Student: The target is a CdiI immunity protein domain-containing protein from Belnapia: MAALYPHLAGFIQAWFHQDCDLDGDDAAIMAKVRQVTTPGERAVIAADIRRFLAGHRGSLADAAFLRHLEPDIDPSADGQPAAWLQEILRRLEES

The starting antibody Fv is: VH: EVQLVQSGAEVKKPGSSVKVSCKASGGTLRYFSVSWVRQAPGQGLEWMGAIFPETGTTNYAQKFQGRVTITADESTSTAYMELSSLRSEDTAVYYCARYRSRLRRFDYWGQGTLVTVSS VL: NFMLTQPHSVSESPGKTVTISCTRSSGSIGSTYVQWYQQRPGSAPTTVIYENNKRPSGVPDRFSGSIDSSSNSASLTISGLKTEDEADYYCQSRDRGTKEHIFGGGTKLTVL

Predicted complex (target, then binder):
Amino acid sequence: MAALYPHLAGFIQAWFHQDCDLDGDDAAIMAKVRQVTTPGERAVIAADIRRFLAGHRGSLADAAFLRHLEPDIDPSADGQPAAWLQEILRRLEES
Amino acid sequence: EVQLVQSGAEVKKPGSSVKVSCKASGGTLRYFSVSWVRQAPGQGLEWMGAIFPETGTTNYAQKFQGRVTITADESTSTAYMELSSLRSEDTAVYYCARYRSRLRRFDYWGQGTLVTVSS
Amino acid sequence: NFMLTQPHSVSESPGKTVTISCTRSSGSIGSTYVQWYQQRPGSAPTTVIYENNKRPSGVPDRFSGSIDSSSNSASLTISGLKTEDEADYYCQSRDRGTKEHIFGGGTKLTVL
């Protein structure tokens, strides 16, 4: 199946992998992301996040997260990856 | 609520192997890592190794490299630890524990499996 | 790998404060996060501190954690000691190079 959210999927797999706890908390990880990416690269990830959240609601979004993004781990602390994505979007757009 | 239920106690001879199971109920081992941690009588906790079932990736403590094999079966939500070439100093309680990288801690532990190695 | 060294035992009276040290043998204590686990006899461990100084839900605020780069150590502090705090306590962190989980040797806390 073709990836529906290719920039978001690649971002999750690269930065929120099985050993990402060695890189710090979400704030630390996202600071590193901002240091090594361009605004254009972050914008296409943010667009994928917005499309994902617009197309999925409530508990359906959590299941859709796992199906479409194929993460190595659930990156949320509480089994709510859609809520976690809202926070990641905010951090991507931090100046 | 997640529970990790381990196989029962075992008595083994030196030189043999043991395989302990750890089954998750009320949740999944997918998207988490599962570690094996042992505790000899009156002693501290000793991390042996882990598996990430989603990727199949394993990592073994240096001390156990070559003697330990950790596997997982996603279809049954079960992890396994096999320790070979057993010696009397391998007598311990063996725990499985689920690691939540996003919580930076072991959030659930099995009840422990006593493995006794004696001649 | 590095080692995490803890005192073998500590004791203190109810209502008092105790601090359990956890000293890292090589590399910086601050290079990865430190966790603390409590283990009562016959039971599996439970988390009392994670990420150096954070408490999981349900852990009382009399449990606190800190790190000190000058002594290359972490500390678990328990104030207002209660008899139910009598347990073994383990620090734990990760080795960034090997990705292993390293436990300290453990400390038996006796509440007299």

Tutor: All structures here, and all verdicts on whether binding rises, falls or holds, are computed rather than measured.

Student: With each chain numbered sequentially and target residues unprefixed, the first trial makes H:Thr55 to Ala in the heavy chain and L:Arg94 to Ile in the light. What happens?

Tutor: H:Thr55 hydrogen-bonds to Gln18 and touches Asp72, while L:Arg94 forms salt bridges with Asp19 and Asp21 and rests against Leu22. The pair is expected to hurt. No reliable pose emerges; losing the salt bridges is a plausible cause, though neither replacement is isolated.

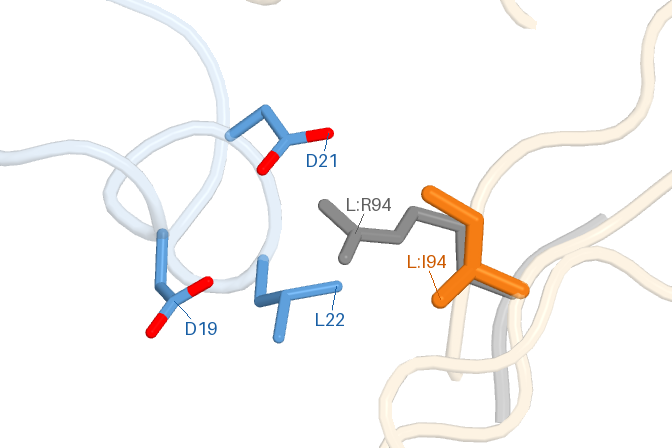
L:Arg94 to Ile beside Asp19, Asp21 and Leu22, with the old side chain gray, the new one orange and target residues blue. Only one of the repeated predictions is pictured each time, with dashes for its possible hydrogen bonds; a bond that most other predictions lack is treated as absent in the text.

Student: What about L:Lys99 to Glu?

Tutor: The lysine pairs with Asp19. The predicted effect is negative, so the starting design remains the reference. The variant cannot be placed confidently, but glutamate probably turns attraction to Asp19 into repulsion.

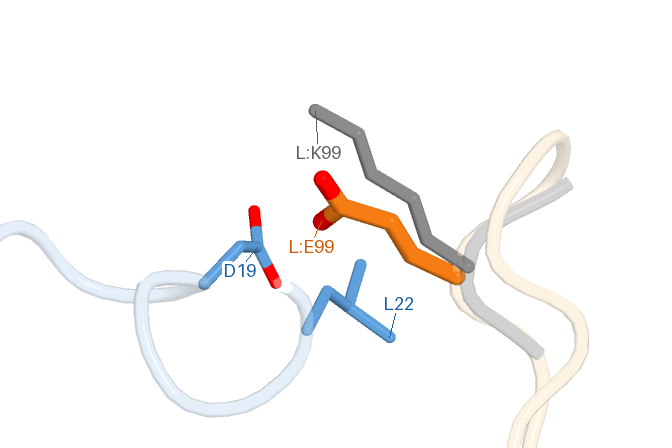
L:Lys99 to Glu, overlaid on the reference pose near Asp19 and Leu22.

Student: And H:Thr55 to Arg, at the position touching Gln18 and Asp72?

Tutor: This is expected to help and becomes the reference. Arginine gives up the Gln18 hydrogen bond but forms a salt bridge with Asp72, apparently a worthwhile exchange on this acidic loop.

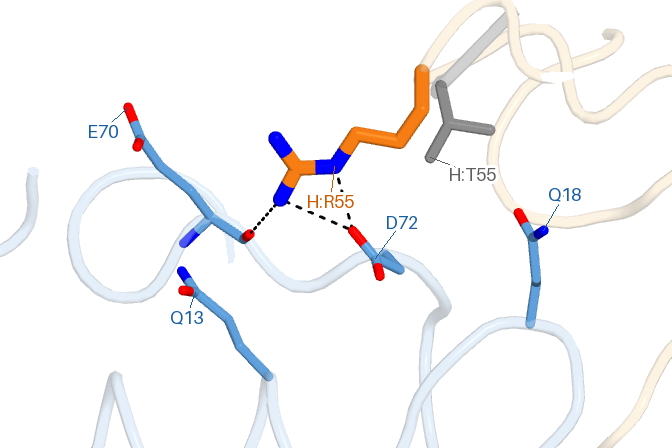
H:Thr55 to Arg among Gln13, Gln18, Glu70 and Asp72.

Student: How do H:Arg100 to Phe and H:Ser101 to Gly fare together?

Tutor: H:Arg100 grazes Ala77, and H:Ser101 hydrogen-bonds to the Gln18 backbone and lies against Asp21. The variant is expected to be a weaker binder. Phenylalanine only brushes Ile73, and glycine keeps just faint contacts. Lost charge, the lost hydrogen bond or a floppier loop could each contribute.

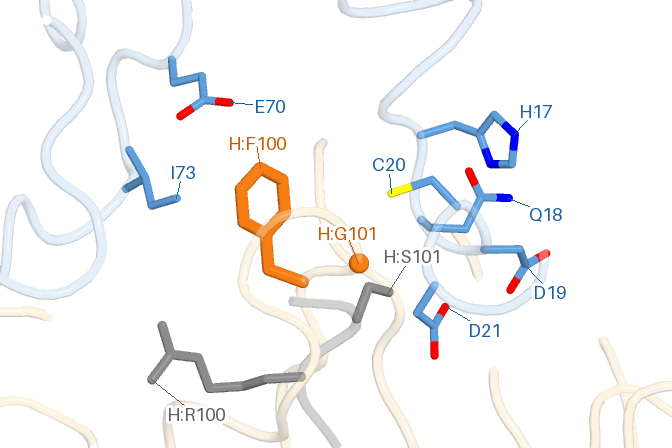
H:Arg100 to Phe and H:Ser101 to Gly near Gln18, Asp21 and Ile73.

Student: What comes of H:Phe52 to Leu with L:Ser31 to Arg?

Tutor: H:Phe52 sits against Gln18, Asp72 and Ile73, whereas L:Ser31 hardly reaches Leu22. Predicted binding is about the same, and the reference stays. Leucine retains Gln18 and Asp72, and the arginine finds no lasting partner, so a smaller hydrophobic residue may suffice at H:52.

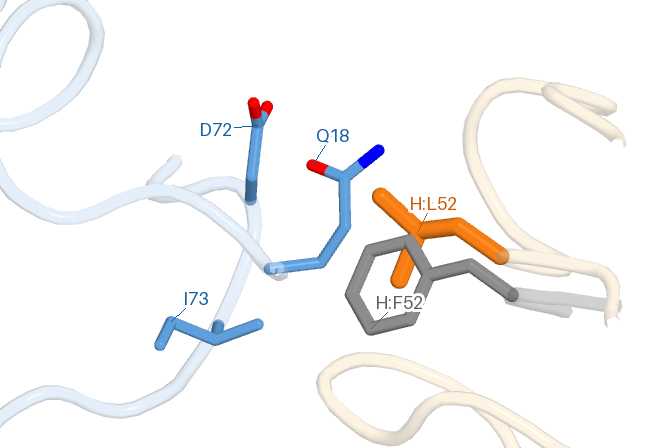
H:Phe52 to Leu beside Gln18, Asp72 and Ile73.

Student: And H:Glu54 to Phe with L:Arg96 to Lys?

Tutor: H:Glu54 skims Asp72. L:Arg96 bonds to the Leu22 backbone and pairs with Asp23, but lies near the positive Lys32. The predicted effect is strongly positive, and both are carried forward. Phenylalanine packs against Asp72, lysine against Leu22, and H:Arg30 gains hydrogen bonds to the Pro71 and Asp72 backbones. Easing like-charge repulsion at either site may explain it, but the credit cannot be divided.

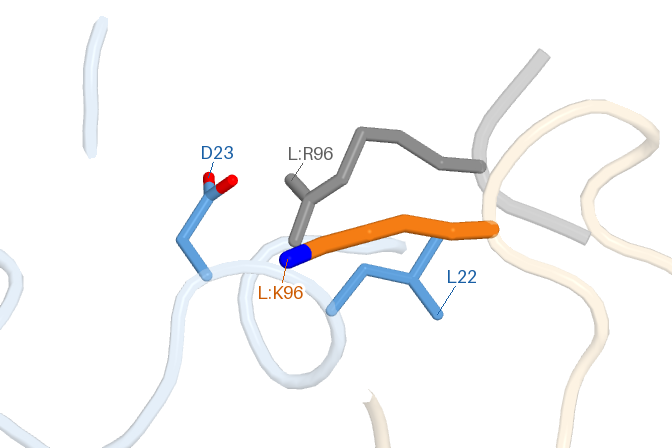
L:Arg96 to Lys beside Leu22 and Asp23.

Student: What about H:Phe52 to Asn plus H:Arg55 to Phe?

Tutor: H:Phe52 still covers Gln18, Asp72 and Ile73, and H:Arg55 holds its Asp72 salt bridge. This variant is far inferior by the score. Asparagine reaches only Gln18, while the new phenylalanine touches Asp72 without balancing its charge. The grip on this loop probably suffers from losing packing and attraction together.

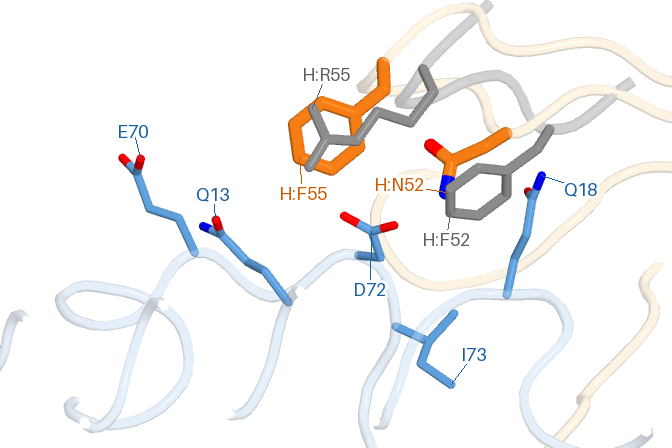
H:Phe52 to Asn and H:Arg55 to Phe near Gln18, Asp72 and Ile73.

Student: How does H:Thr57 to Ile with H:Leu103 to Phe do?

Tutor: H:Thr57 lightly touches Gln18, and H:Leu103 leans on Ala77. These replacements are expected to hurt badly. There is no dependable model of the complex, so crowding by the larger side chains is only a guess.

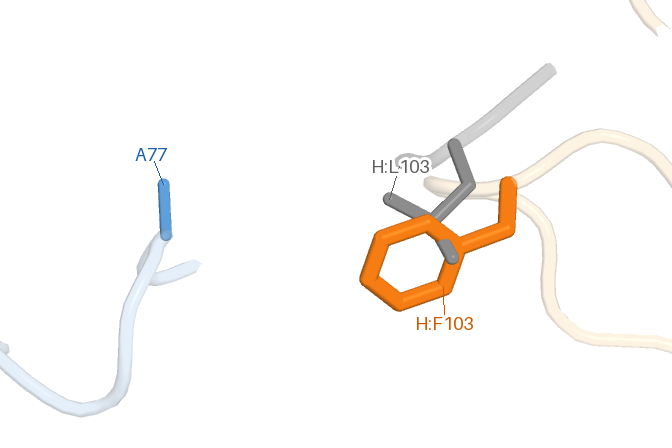
H:Leu103 to Phe beside Ala77.

Student: And H:Thr57 to Arg with L:Arg94 to Pro?

Tutor: The threonine has that light Gln18 contact, while L:Arg94 engages Asp19, Asp21 and Leu22. A much weaker binder is expected. Its pose is uncertain, but proline cannot form salt bridges and may distort the loop. The H:57 replacement could also contribute.

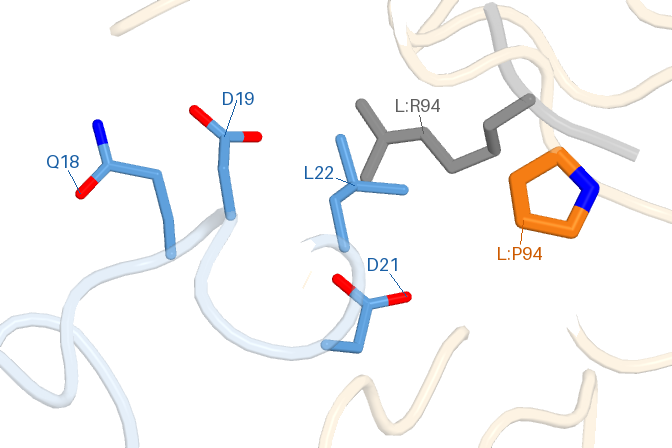
L:Arg94 to Pro among Gln18, Asp19, Asp21 and Leu22.

Student: What does H:Leu103 to Gly do, given that the leucine rests on Ala77?

Tutor: It is superior by the score and becomes the reference. Glycine scarcely meets Ala77, but H:Arg100 now bonds to that residue's backbone and H:Arg102 packs against it. H:Thr57 also gains a hydrogen bond to Gln18. Removing bulk may let the neighbors settle closer.

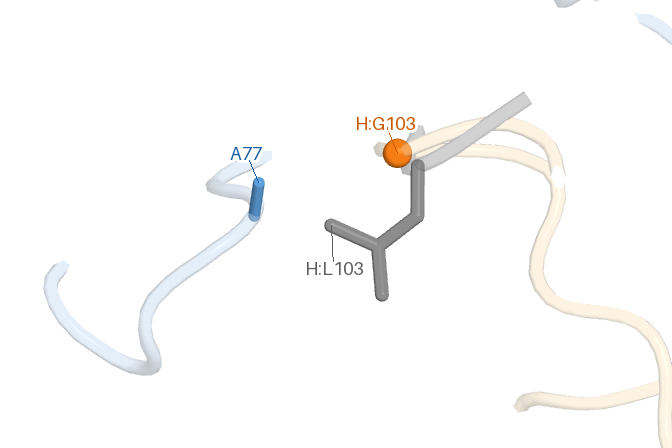
H:Leu103 to Gly beside Ala77.

Student: What about L:Arg94 to Asn alone?

Tutor: The arginine still bridges Asp19 and Asp21 and touches Leu22. The predicted effect is strongly negative. As with isoleucine and proline, no trustworthy pose results, and here this position alone is responsible. The two aspartates probably need a long, positive partner.

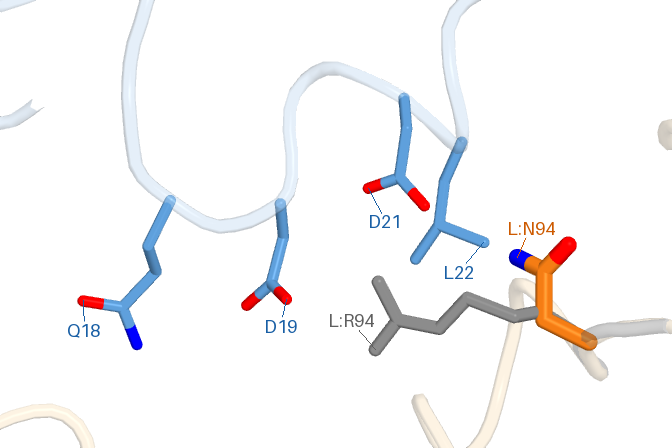
L:Arg94 to Asn, overlaid on the reference pose near Asp19, Asp21 and Leu22.

Student: And H:Ser101 to Lys, where the serine lies against Asp21?

Tutor: That is expected to hurt. Yet lysine gains a salt bridge with Asp19, a hydrogen bond to the Gln18 backbone and packing against Gln18 and Ile73, so its own contacts do not explain the result. H:Arg100 and H:Arg102 lose their hold on Ala77, which may reflect a displaced loop.

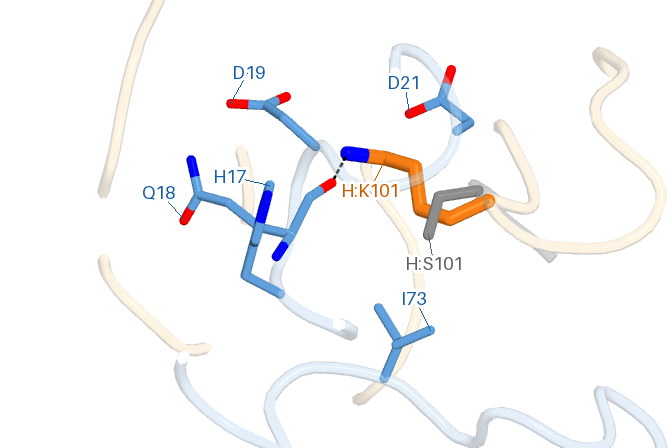
H:Ser101 to Lys among Gln18, Asp19, Asp21 and Ile73.

Student: How about H:Phe54 to Tyr with H:Arg104 to Thr?

Tutor: H:Phe54 packs against Asp72, and H:Arg104 touches Asp21 and bonds to the Asp21 and Gly24 backbones. This is expected to be a stronger binder and becomes the reference. Tyrosine keeps the Asp72 packing, and threonine stays against Asp21. H:Arg102 now bonds to the Gly24 backbone and touches Cys20. The smaller threonine may make room for it, although tyrosine could share the credit.

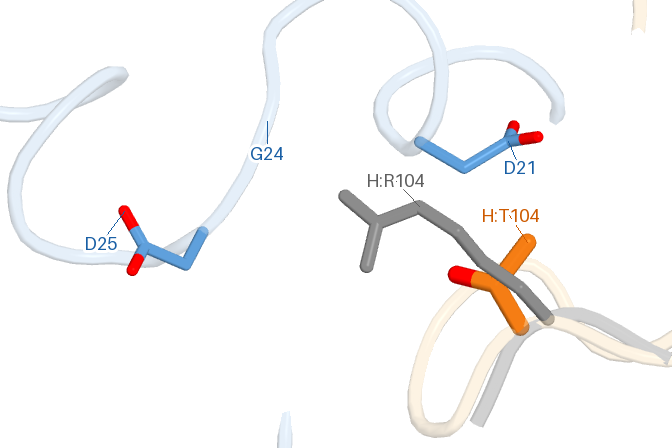
H:Arg104 to Thr beside Asp21, Gly24 and Asp25.

Student: What follows from H:Thr104 to Arg with L:Lys96 to Arg?

Tutor: The threonine contacts Asp21 and the lysine Leu22. The combination is inferior by the score. Both arginines recover their backbone hydrogen bonds, but L:Arg96 again approaches Lys32. That repulsion, or the bulk at H:104, may outweigh the bonds.

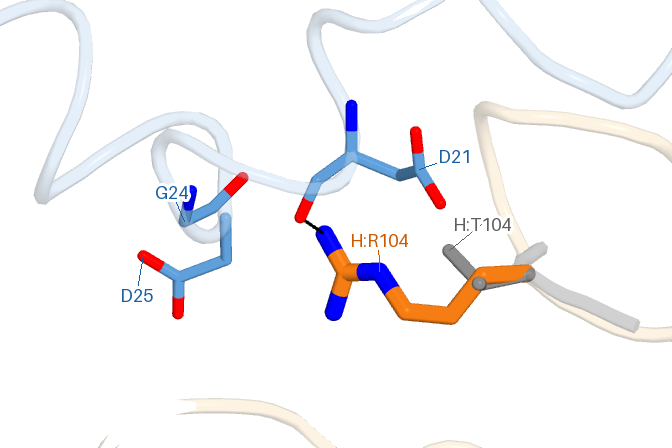
H:Thr104 to Arg beside Asp21, Gly24 and Asp25.

Student: And L:Tyr33 to Phe?

Tutor: The tyrosine lies on Gly24 and hydrogen-bonds to the Asp25 backbone. The predicted effect is roughly neutral, so the reference keeps tyrosine. Phenylalanine packs against both residues without that bond, suggesting the hydroxyl is dispensable.

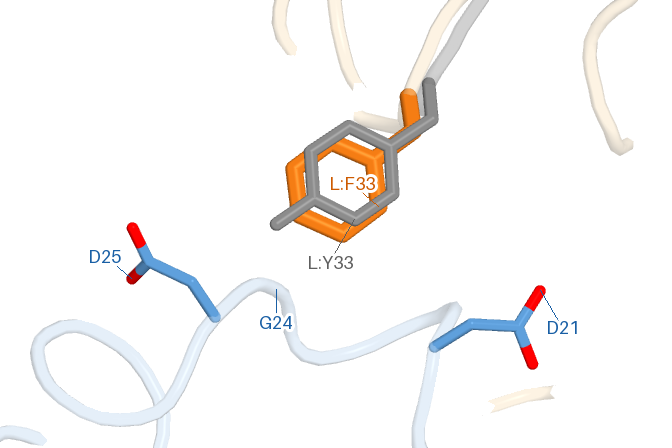
L:Tyr33 to Phe beside Asp21, Gly24 and Asp25.

Student: What does H:Arg55 to Phe do by itself?

Tutor: The arginine forms a salt bridge with Asp72. Replacing it is expected to hurt. Phenylalanine touches Asp72 without pairing with it, and H:Phe52 and H:Tyr54 lose their packing there. Since arginine also outranks threonine, positive charge probably matters here.

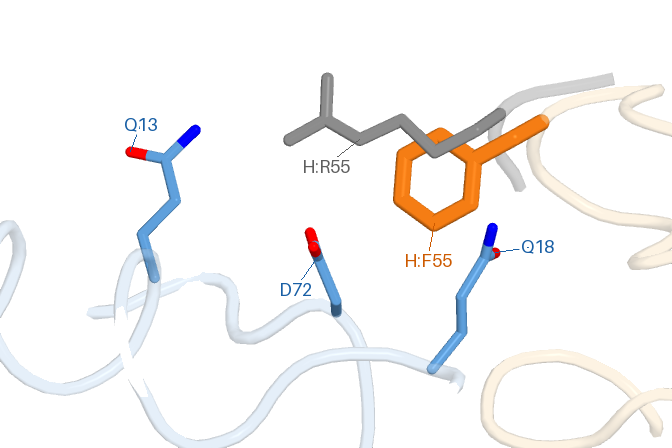
H:Arg55 to Phe beside Gln13, Gln18 and Asp72.

Student: Which design is best overall?

Tutor: The one carrying H:Glu54 to Tyr, H:Thr55 to Arg, H:Leu103 to Gly, H:Arg104 to Thr and L:Arg96 to Lys, which is expected to be a far stronger binder than the start: VH: EVQLVQSGAEVKKPGSSVKVSCKASGGTLRYFSVSWVRQAPGQGLEWMGAIFPYRGTTNYAQKFQGRVTITADESTSTAYMELSSLRSEDTAVYYCARYRSRGTRFDYWGQGTLVTVSS VL: NFMLTQPHSVSESPGKTVTISCTRSSGSIGSTYVQWYQQRPGSAPTTVIYENNKRPSGVPDRFSGSIDSSSNSASLTISGLKTEDEADYYCQSRDKGTKEHIFGGGTKLTVL

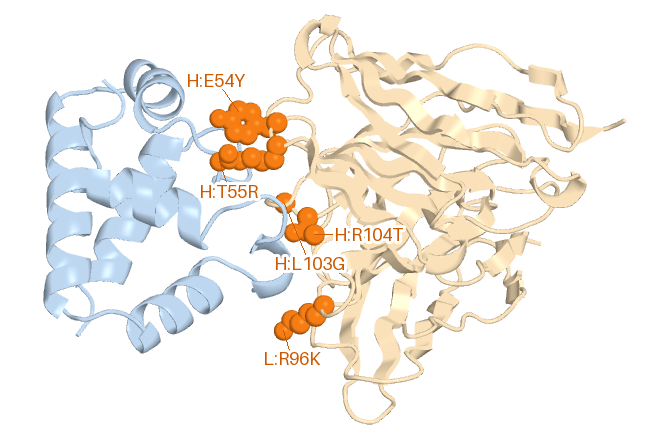
The final complex, with the target pale blue, the binder pale orange and side chains differing from the start as orange spheres.

Student: So what does this target want from a binder?

Tutor: The predictions favor positive side chains facing its aspartates: L:Arg94 at Asp19 and Asp21, L:Lys99 at Asp19, and H:Arg55 at Asp72. H:Arg102 at Asp26 and H:Tyr99 at Asp21 also carry modelled contacts, though no trial tests them. In the heavy chain's third binding loop, glycine is preferred at H:103, and serine over lysine at H:101. Either tyrosine or phenylalanine serves at L:33.

Less certainly, because the replacements come in pairs, the predictions favor a hydrophobic residue at H:52, an aromatic one at H:54, threonine at H:104 and lysine at L:96. They argue against removing or reversing the charges at L:94, L:99 and H:55, and probably against bulk beside Ala77 or like charges near Asp72 and Lys32.